# Designing an antibody Fv against acyl carrier protein

The target is acyl carrier protein from Gammaproteobacteria.

Target sequence: MAHTKQEILDHINGVLVDLFEIEEEKLVPEAKLYDDLDIDSIDTIDLLIELKKFVGRDIDADAFIDARTIGEVADVIHKM

Starting Fv, numbered sequentially along each chain: VH: EVQLVESGGGLVQPGGSLRLSCAASGFTFGVFYMSWVRQAPGKGLEWVSLIGLEGSTTYYADSVKGRFTISRDNSKNTLYLQMNSLRAEDTAVYYCAREPLMNSPLGFDVWGQGTLVTVSS VL: DIQMTQSPSSLSASVGDRVTITCQASQDIGNYLNWYQQKPGKAPKLLIYDVSSLQTGVPSRFSGSGSGTDFTFTISSLQPEDIATYYCQQGKGGTATFGQGTKVEIK

Predicted starting complex, target first:
């Protein structure tokens, strides 16, 4: 059940719009979750819960220790 | 108010053991990475250890691997450092510090006041 | 292990002077570079994260720049309250390394 990076990006962006009401024009791979999108640590947990549903298995938040942007979150998921 | 308070420091002989605690309040403890950072008297900062959100992921500086164990109890909002086989060079003020989950700031944004550990005969 | 080399070890400057501190990493650390201020008897305080982003409440006279292995911290106009030791820190990969610190004093 492998996903392409673009499928992962599309899903992340969908969650950001639907759950966090972020404007689509801000959703570029280089966007920083906190600095650009106002996603804090609690919001990040909610995002990871939604990504677990997409991936279909448990996601360890500690795998994202270096991820700061939409693209980097997608990269971590893509390598799973 | 966001606060970290260390305790458990004191005087201990070489080869001895000591356990530090760090009590967190004013924030959701379980969504932050936690670290210990130490500073020997008159010296610079040295990172010691970091623990992930659930406590299973841990990292240690080479200088303490095999001797120190970091742990956390999220139900008690408390971070721990078990220090075994202590040496004179472990003498330092020990700070606990938090790091936000994959967001900014990407540094240790809140620190405790520190607790002094002295390892001496 | 990533080593962080900070320069100078100490400096003395007059109020109003521009102060520059450099930090060099032993390997490419991207943008995972932070700067801290520590006053005597106090815990460190985060000033700058992600190379150049100011932490909330930090005066705009503080700034950072650089990338990869070479980083610079600047105080544009030194104030009496800026007397402190300053540290750079890399945070890539779940580990951290601090520079040895730069003590800043007023002439």
């Amino acid at each position: 059940m492998a996903h392409t990076k673009q499928e992962i990006l599309d899903h992340i962006n969908g969650v950001l719009v639907d759950l966090f009401e972020i404007e689509e024009e801000k959703l570029v791979p280089e966007a920083k979750l906190y600095d650009d999108l106002d996603i804090d640590s609690i919001d990040t947990i909610d995002l990871l819960i939604e990504l677990k549903k997409f991936v279909g298995r448990d996601i360890d938040a500690d795998a994202f220790i270096d991820a700061r942007t939409i693209g980097e979150v997608a990269d971590v998921i893509h390598k799973m | 108010e966001v606060q970290l308070v260390e305790s458990g420091g004191g005087l201990v002989q070489p080869g001895g053991s000591l356990r530090l605690s760090c009590a967190a309040s004013g924030f959701t403890f379980g969504v932050f990475y936690m670290s210990w950072v130490r500073q020997a008297p008159g010296k610079g900062l040295e990172w010691v250890s970091l623990i992930g959100l659930e406590g299973s992921t841990t990292y240690y500086a080479d200088s303490v691997k095999g001797r120190f164990t970091i742990s956390r109890d999220n139900s008690k909002n408390t971070l721990y450092l078990q220090m075994n086989s202590l040496r004179a060079e472990d003498t330092a003020v020990y700070y606990c510090a938090r790091e936000p989950l994959m967001n900014s700031p990407l540094g240790f944004d809140v620190w405790g006041q520190g607790t002094l550990v002295t390892v001496s005969s | 292990d990533i080593q962080m080399t900070q320069s100078p070890s100490s400096l003395s400057a007059s109020v109003g002077d521009r102060v520059t501190i450099t930090c060099q990493a032993s390997q490419d650390i991207g943008n995972y570079l932070n700067w801290y201020q520590q006053k005597p008897g106090k815990a460190p305080k985060l000033l700058i994260y992600d190379v150049s982003s100011l932490q909330t409440g930090v005066p705009s006279r503080f700034s950072g720049s650089g990338s990869g292995t070479d980083f610079t911290f600047t105080i544009s106009s030194l104030q009496p309250e800026d007397i402190a030791t300053y540290y750079c820190q890399q945070g890539k990969g779940g580990t951290a390394t601090f520079g040895q610190g730069t003590k800043v004093e007023i002439k």

All structures and binding outcomes here are computed predictions, with no experiment to confirm them.

## 1. Heavy F32V and L106Q

Heavy Phe32 only grazes target Ser41, and heavy Leu106 has no lasting target contact. What happens when they become valine and glutamine?

Predicted binding is essentially unchanged, so the starting design remains the reference, the best design so far and the parent of the next mutant. Neither new residue contacts the target steadily, which may explain the tolerance.

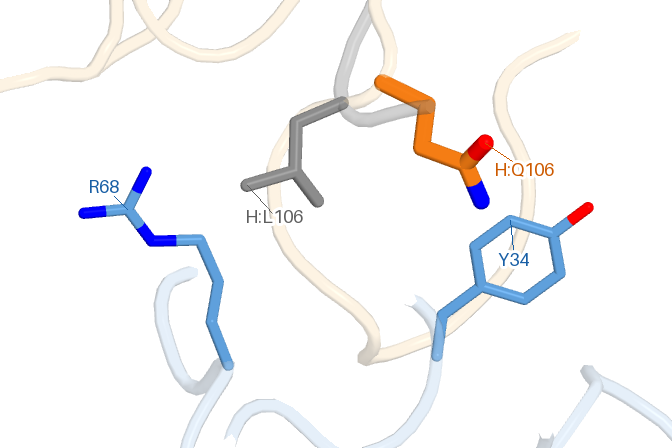
Heavy L106Q with target Tyr34 and Arg68, showing the old side chain in gray, the new one in orange and target residues in blue. Dashes in these pictures mark polar contacts in a single prediction; the text counts only contacts that most of the models share.

## 2. Heavy G52Y and L53I

In CDR-H2, heavy Gly52 brushes target Asp62, which hydrogen-bonds to the backbone of heavy Leu53. How do tyrosine and isoleucine fare here?

This mutant is predicted to bind far more weakly and is dropped. It has no reliable modelled pose, so contacts cannot explain the loss. Tyrosine may need room that glycine does not.

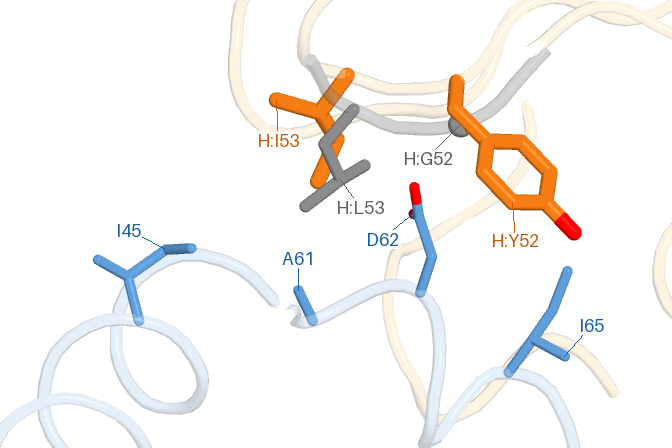
Heavy G52Y and L53I with target Ile45, Ala61, Asp62 and Ile65.

## 3. Heavy G52Q and L53I

What if the same pair beside target Asp62 becomes glutamine and isoleucine?

The modelled interface deteriorates sharply, and the reference stays. Again the pose is uncertain. Both mutants remove glycine and introduce a branched isoleucine, so neither mutation can be blamed alone.

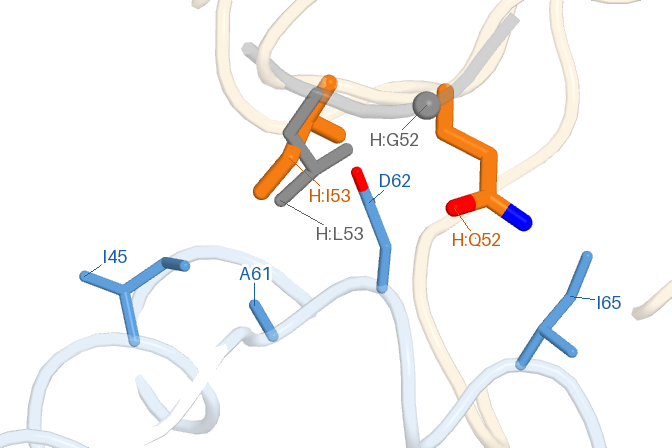
Heavy G52Q and L53I with target Ile45, Ala61, Asp62 and Ile65.

## 4. Heavy T28V and Y33F

Heavy Thr28 skims target Ile42, while heavy Tyr33 rests against target Asp62 and Ile65 and hydrogen-bonds to the Ala61 backbone. What follows when both lose their hydroxyl groups?

The mutant is predicted to bind far more tightly and becomes the reference. Heavy Val28 settles against target Ile42, plausibly a better hydrophobic match. Heavy Phe33 keeps the ring's contacts without the hydrogen bond, and heavy Leu101 stops packing against target Ser41. This comparison cannot divide the credit between the mutations.

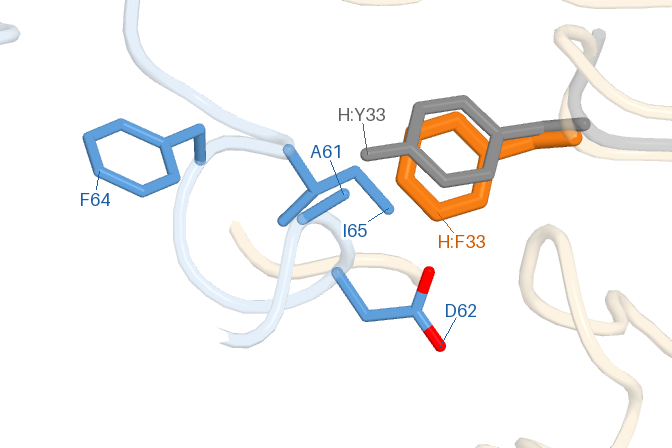
Heavy Y33F with target Ala61, Asp62, Phe64 and Ile65.

## 5. Heavy L101E and N103W

Heavy Leu101 lies against target Thr44. Heavy Asn103 contacts target Tyr34 and Asp40 and hydrogen-bonds to Ser41 and the Ile39 backbone. What do glutamate and tryptophan do in their places?

Together they are expected to hurt greatly, and neither is kept. Heavy Glu101 contacts target Ser41 and bonds to its backbone. Heavy Trp103 reaches target Leu33, Ile39, Thr44, Leu47, Ala67 and Val73, while heavy Pro105 gains target Tyr34 and heavy Met102 loses target Leu33. Tryptophan may compete with methionine for its pocket, or glutamate may suit this acidic target poorly.

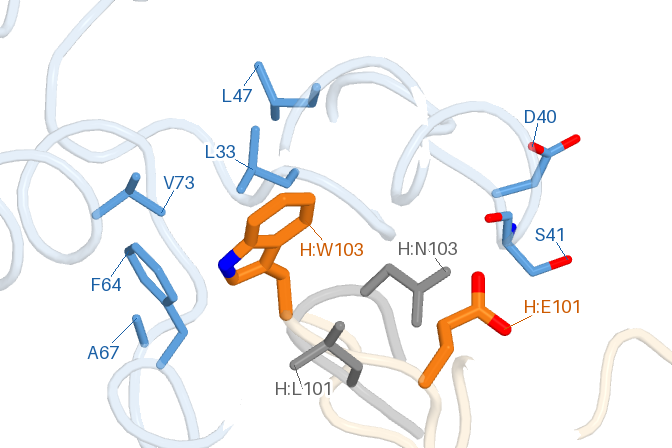
Heavy L101E and N103W with target Leu33, Asp40, Ser41, Leu47, Phe64, Ala67 and Val73.

## 6. Heavy L101F

What if heavy Leu101, next to target Thr44, becomes phenylalanine?

Weaker binding is predicted, so leucine stays. The ring touches target Thr44, Ile45, Leu48, Ala61 and Phe64, and the residue's backbone hydrogen-bonds to target Ser41. These broader contacts do not explain the loss.

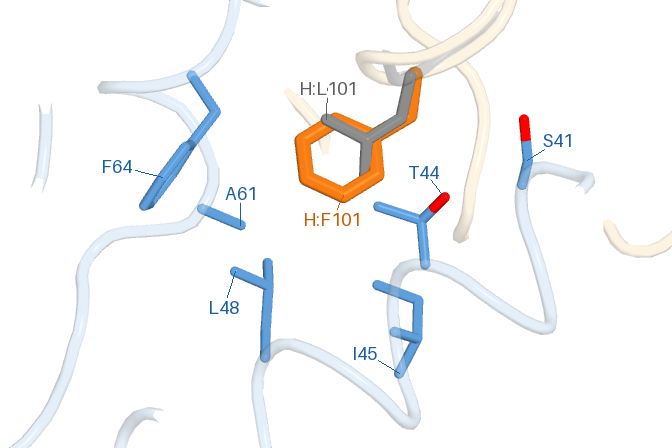
Heavy L101F with target Ser41, Thr44, Ile45, Leu48, Ala61 and Phe64.

## 7. Heavy N103G

Heavy Asn103 still touches target Tyr34 and Asp40 and hydrogen-bonds to Ile39 and Ser41. What does removing its side chain do?

The modelled interface improves, making this mutant the reference. Heavy Gly103 only brushes target Tyr34, Ala67 and Arg68, so direct contacts do not account for the gain. Glycine may relieve crowding or let CDR-H3 bend more easily.

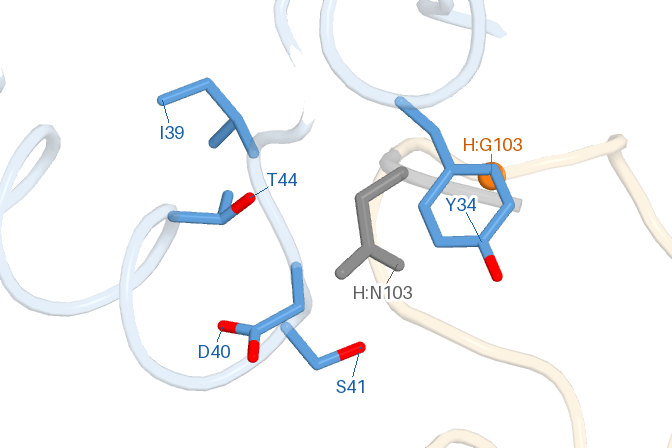
Heavy N103G with target Tyr34, Ile39, Asp40, Ser41 and Thr44.

## 8. Heavy P105D

Heavy Pro105 sits against target Asp66 and Arg68. How does aspartate fare between these opposite charges?

The mutation is expected to hurt and is set aside. Heavy Asp105 keeps the target Arg68 contact without forming a salt bridge. Repulsion from target Asp66 or the loss of proline's rigidity could be responsible.

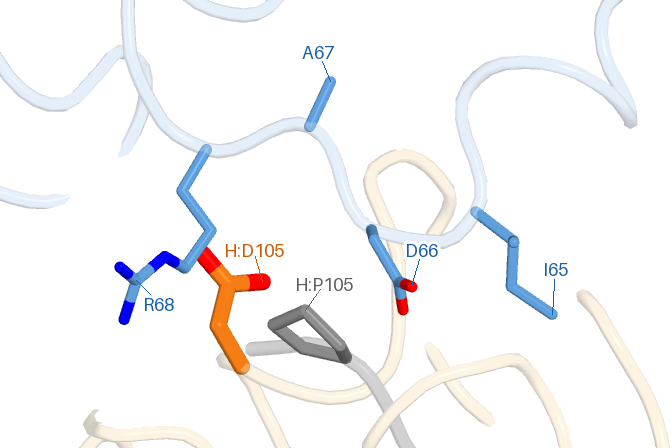
Heavy P105D with target Ile65, Asp66, Ala67 and Arg68.

## 9. Light D50S

Light Asp50 forms salt bridges with target Lys32 and Arg68 but also lies near the like-charged Asp35. What is the effect of a neutral serine?

The mutant is predicted to bind more weakly, so aspartate remains. Serine scarcely reaches target Arg68, and heavy Phe32 loses its packing against target Ser41. The salt bridges probably outweigh the nearby repulsion.

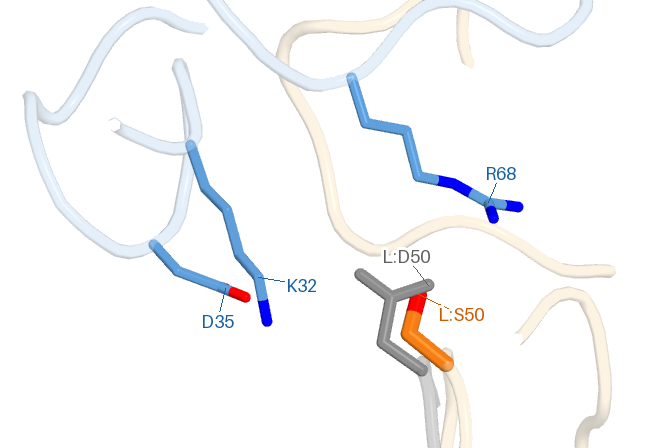
Light D50S with target Lys32, Asp35 and Arg68.

## 10. Heavy G103T

Heavy Gly103 makes only glancing contact with target Tyr34, Ala67 and Arg68. What happens with threonine?

The modelled interface deteriorates, and glycine is retained. Heavy Thr103 presses against target Tyr34 and Asp40, much as asparagine does, while heavy Leu101 loses target Ile45. A side chain here may disturb how the rest of the loop sits.

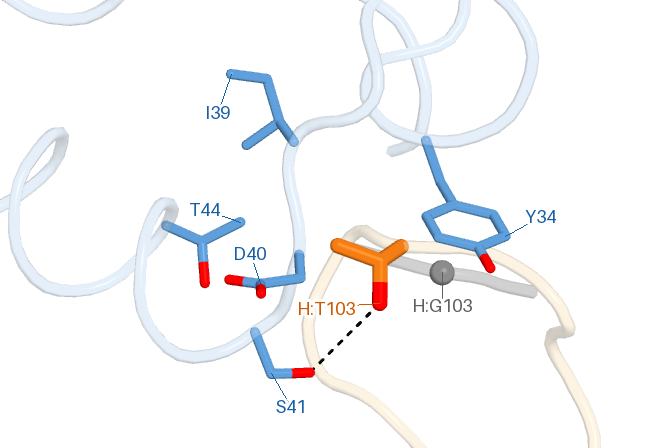
Heavy G103T with target Tyr34, Ile39, Asp40, Ser41 and Thr44.

## 11. Heavy F33Y

Heavy Phe33 rests on target Asp62 and Ile65. What does restoring its hydroxyl do?

The reversion is expected to hurt, so phenylalanine stays. Tyrosine keeps those contacts and regains the hydrogen bond to the target Ala61 backbone, which perhaps does not repay the cost of stripping water from the hydroxyl. This isolates a benefit for heavy Phe33, while the share of heavy Val28 remains unknown.

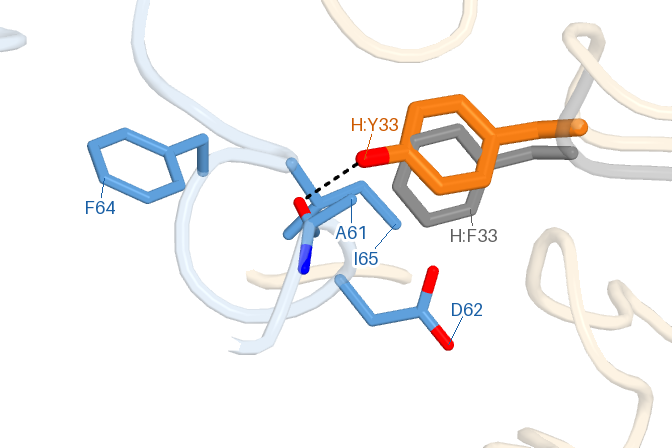
Heavy F33Y with target Ala61, Asp62, Phe64 and Ile65.

## 12. Heavy T57A

Heavy Thr57 both touches and hydrogen-bonds to target Asp62. How does alanine compare?

Predicted binding weakens, leaving the reference in place. Alanine preserves the contact but loses the bond, suggesting that this hydroxyl is a useful partner for the target's carboxylate.

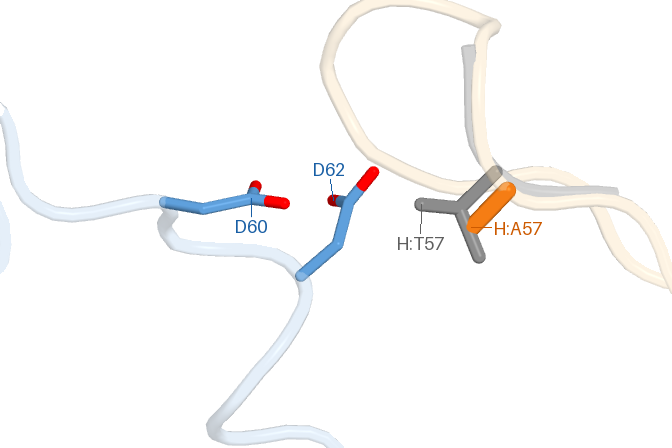
Heavy T57A with target Asp60 and Asp62.

## 13. Heavy E99R

Heavy Glu99 hardly reaches target Ile65. What comes of reversing its charge?

This mutant is predicted to bind more tightly and takes over as the reference. Heavy Arg99 lies along target Ile65, hydrogen-bonds to its backbone and forms a salt bridge with target Asp66. Matching this acidic patch is the likely benefit, although other contacts shift too. Heavy Leu101 trades target Thr44 and Ile45 for Phe64, heavy Leu106 gains target Asp66, and heavy Leu50 loses target Ile65.

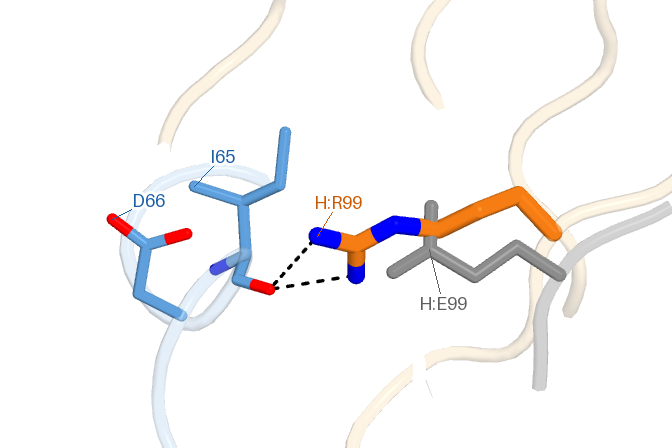
Heavy E99R with target Ile65 and Asp66.

## 14. Heavy G52R and L53H

Target Asp62 is still grazed by heavy Gly52 and bonded to the heavy Leu53 backbone. What if these heavy residues become arginine and histidine?

Much weaker binding is predicted, and the mutant is discarded. No dependable pose emerges to show why. Any attraction to the aspartate may be outweighed by crowding or a change in loop shape.

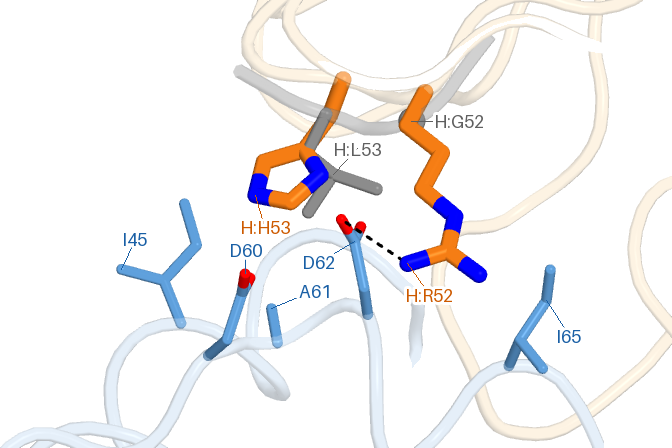
Heavy G52R and L53H with target Ile45, Asp60, Ala61, Asp62 and Ile65.

## 15. Heavy G52N

What if heavy Gly52, in faint contact with target Asp62, changes on its own to asparagine?

The modelled interface deteriorates, so the reference stands. Heavy Asn52 contacts and hydrogen-bonds to target Asp62, but that aspartate loses its bond to the heavy Leu53 backbone and its packing with heavy Thr57. Heavy Glu54 also approaches the like-charged target Asp60. Farther away, heavy Gly103 gains a backbone hydrogen bond with target Ala67, and heavy Leu101 loses target Phe64. A side chain here seems to displace better interactions, which would fit all the replacements tried.

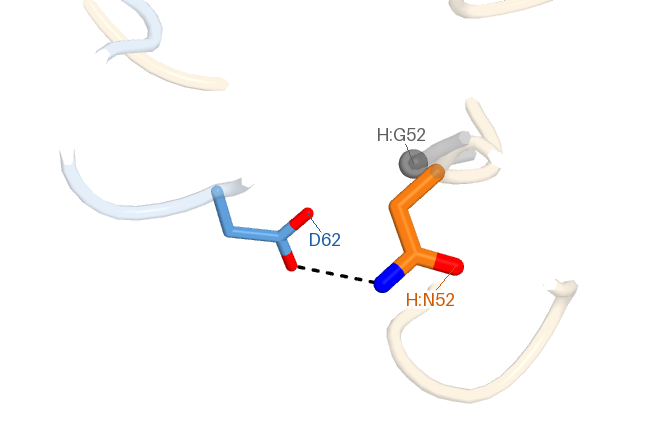
Heavy G52N with target Asp62.

## What the target wants from a binder

The best design carries heavy T28V, Y33F, E99R and N103G. It has a confidently modelled interface and is predicted to bind far more tightly than the starting Fv.

Final sequence: VH: EVQLVESGGGLVQPGGSLRLSCAASGFVFGVFFMSWVRQAPGKGLEWVSLIGLEGSTTYYADSVKGRFTISRDNSKNTLYLQMNSLRAEDTAVYYCARRPLMGSPLGFDVWGQGTLVTVSS VL: DIQMTQSPSSLSASVGDRVTITCQASQDIGNYLNWYQQKPGKAPKLLIYDVSSLQTGVPSRFSGSGSGTDFTFTISSLQPEDIATYYCQQGKGGTATFGQGTKVEIK

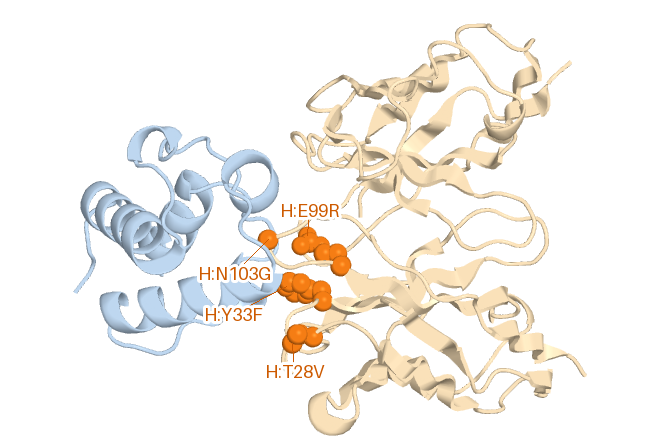
The final complex, with the target in pale blue, the binder in pale orange and side chains that differ from the start as orange spheres.

The predictions favor nonpolar side chains against the target's hydrophobic surfaces. Heavy Met102, never mutated here, sits among target Leu33, Thr44, Leu48, Phe64, Ala67 and Val73, with heavy Leu101 also meeting Phe64. Heavy Val28 and Val31 cover target Ile42 and Ile45, and heavy Phe33 is preferred to tyrosine against target Asp62 and Ile65.

Around this core, they favor matched charges and well-placed hydrogen bonds: basic heavy Arg99 for target Asp66, acidic light Asp50 for target Lys32 and Arg68, and the heavy Thr57 hydroxyl and Leu53 backbone for target Asp62. Further hydrogen bonds, not probed by mutation, join light Tyr32 and Gly93 to target Asp66, light Asn31 to target Arg68, and light Tyr49 to target Asp35.

They also favor glycine at heavy positions 52 and 103 over every alternative tried. They disfavor phenylalanine at heavy 101, aspartate at heavy 105, and removing the polar interactions of heavy Thr57 or light Asp50. On this target, a larger side chain that adds contacts often gives weaker predicted binding.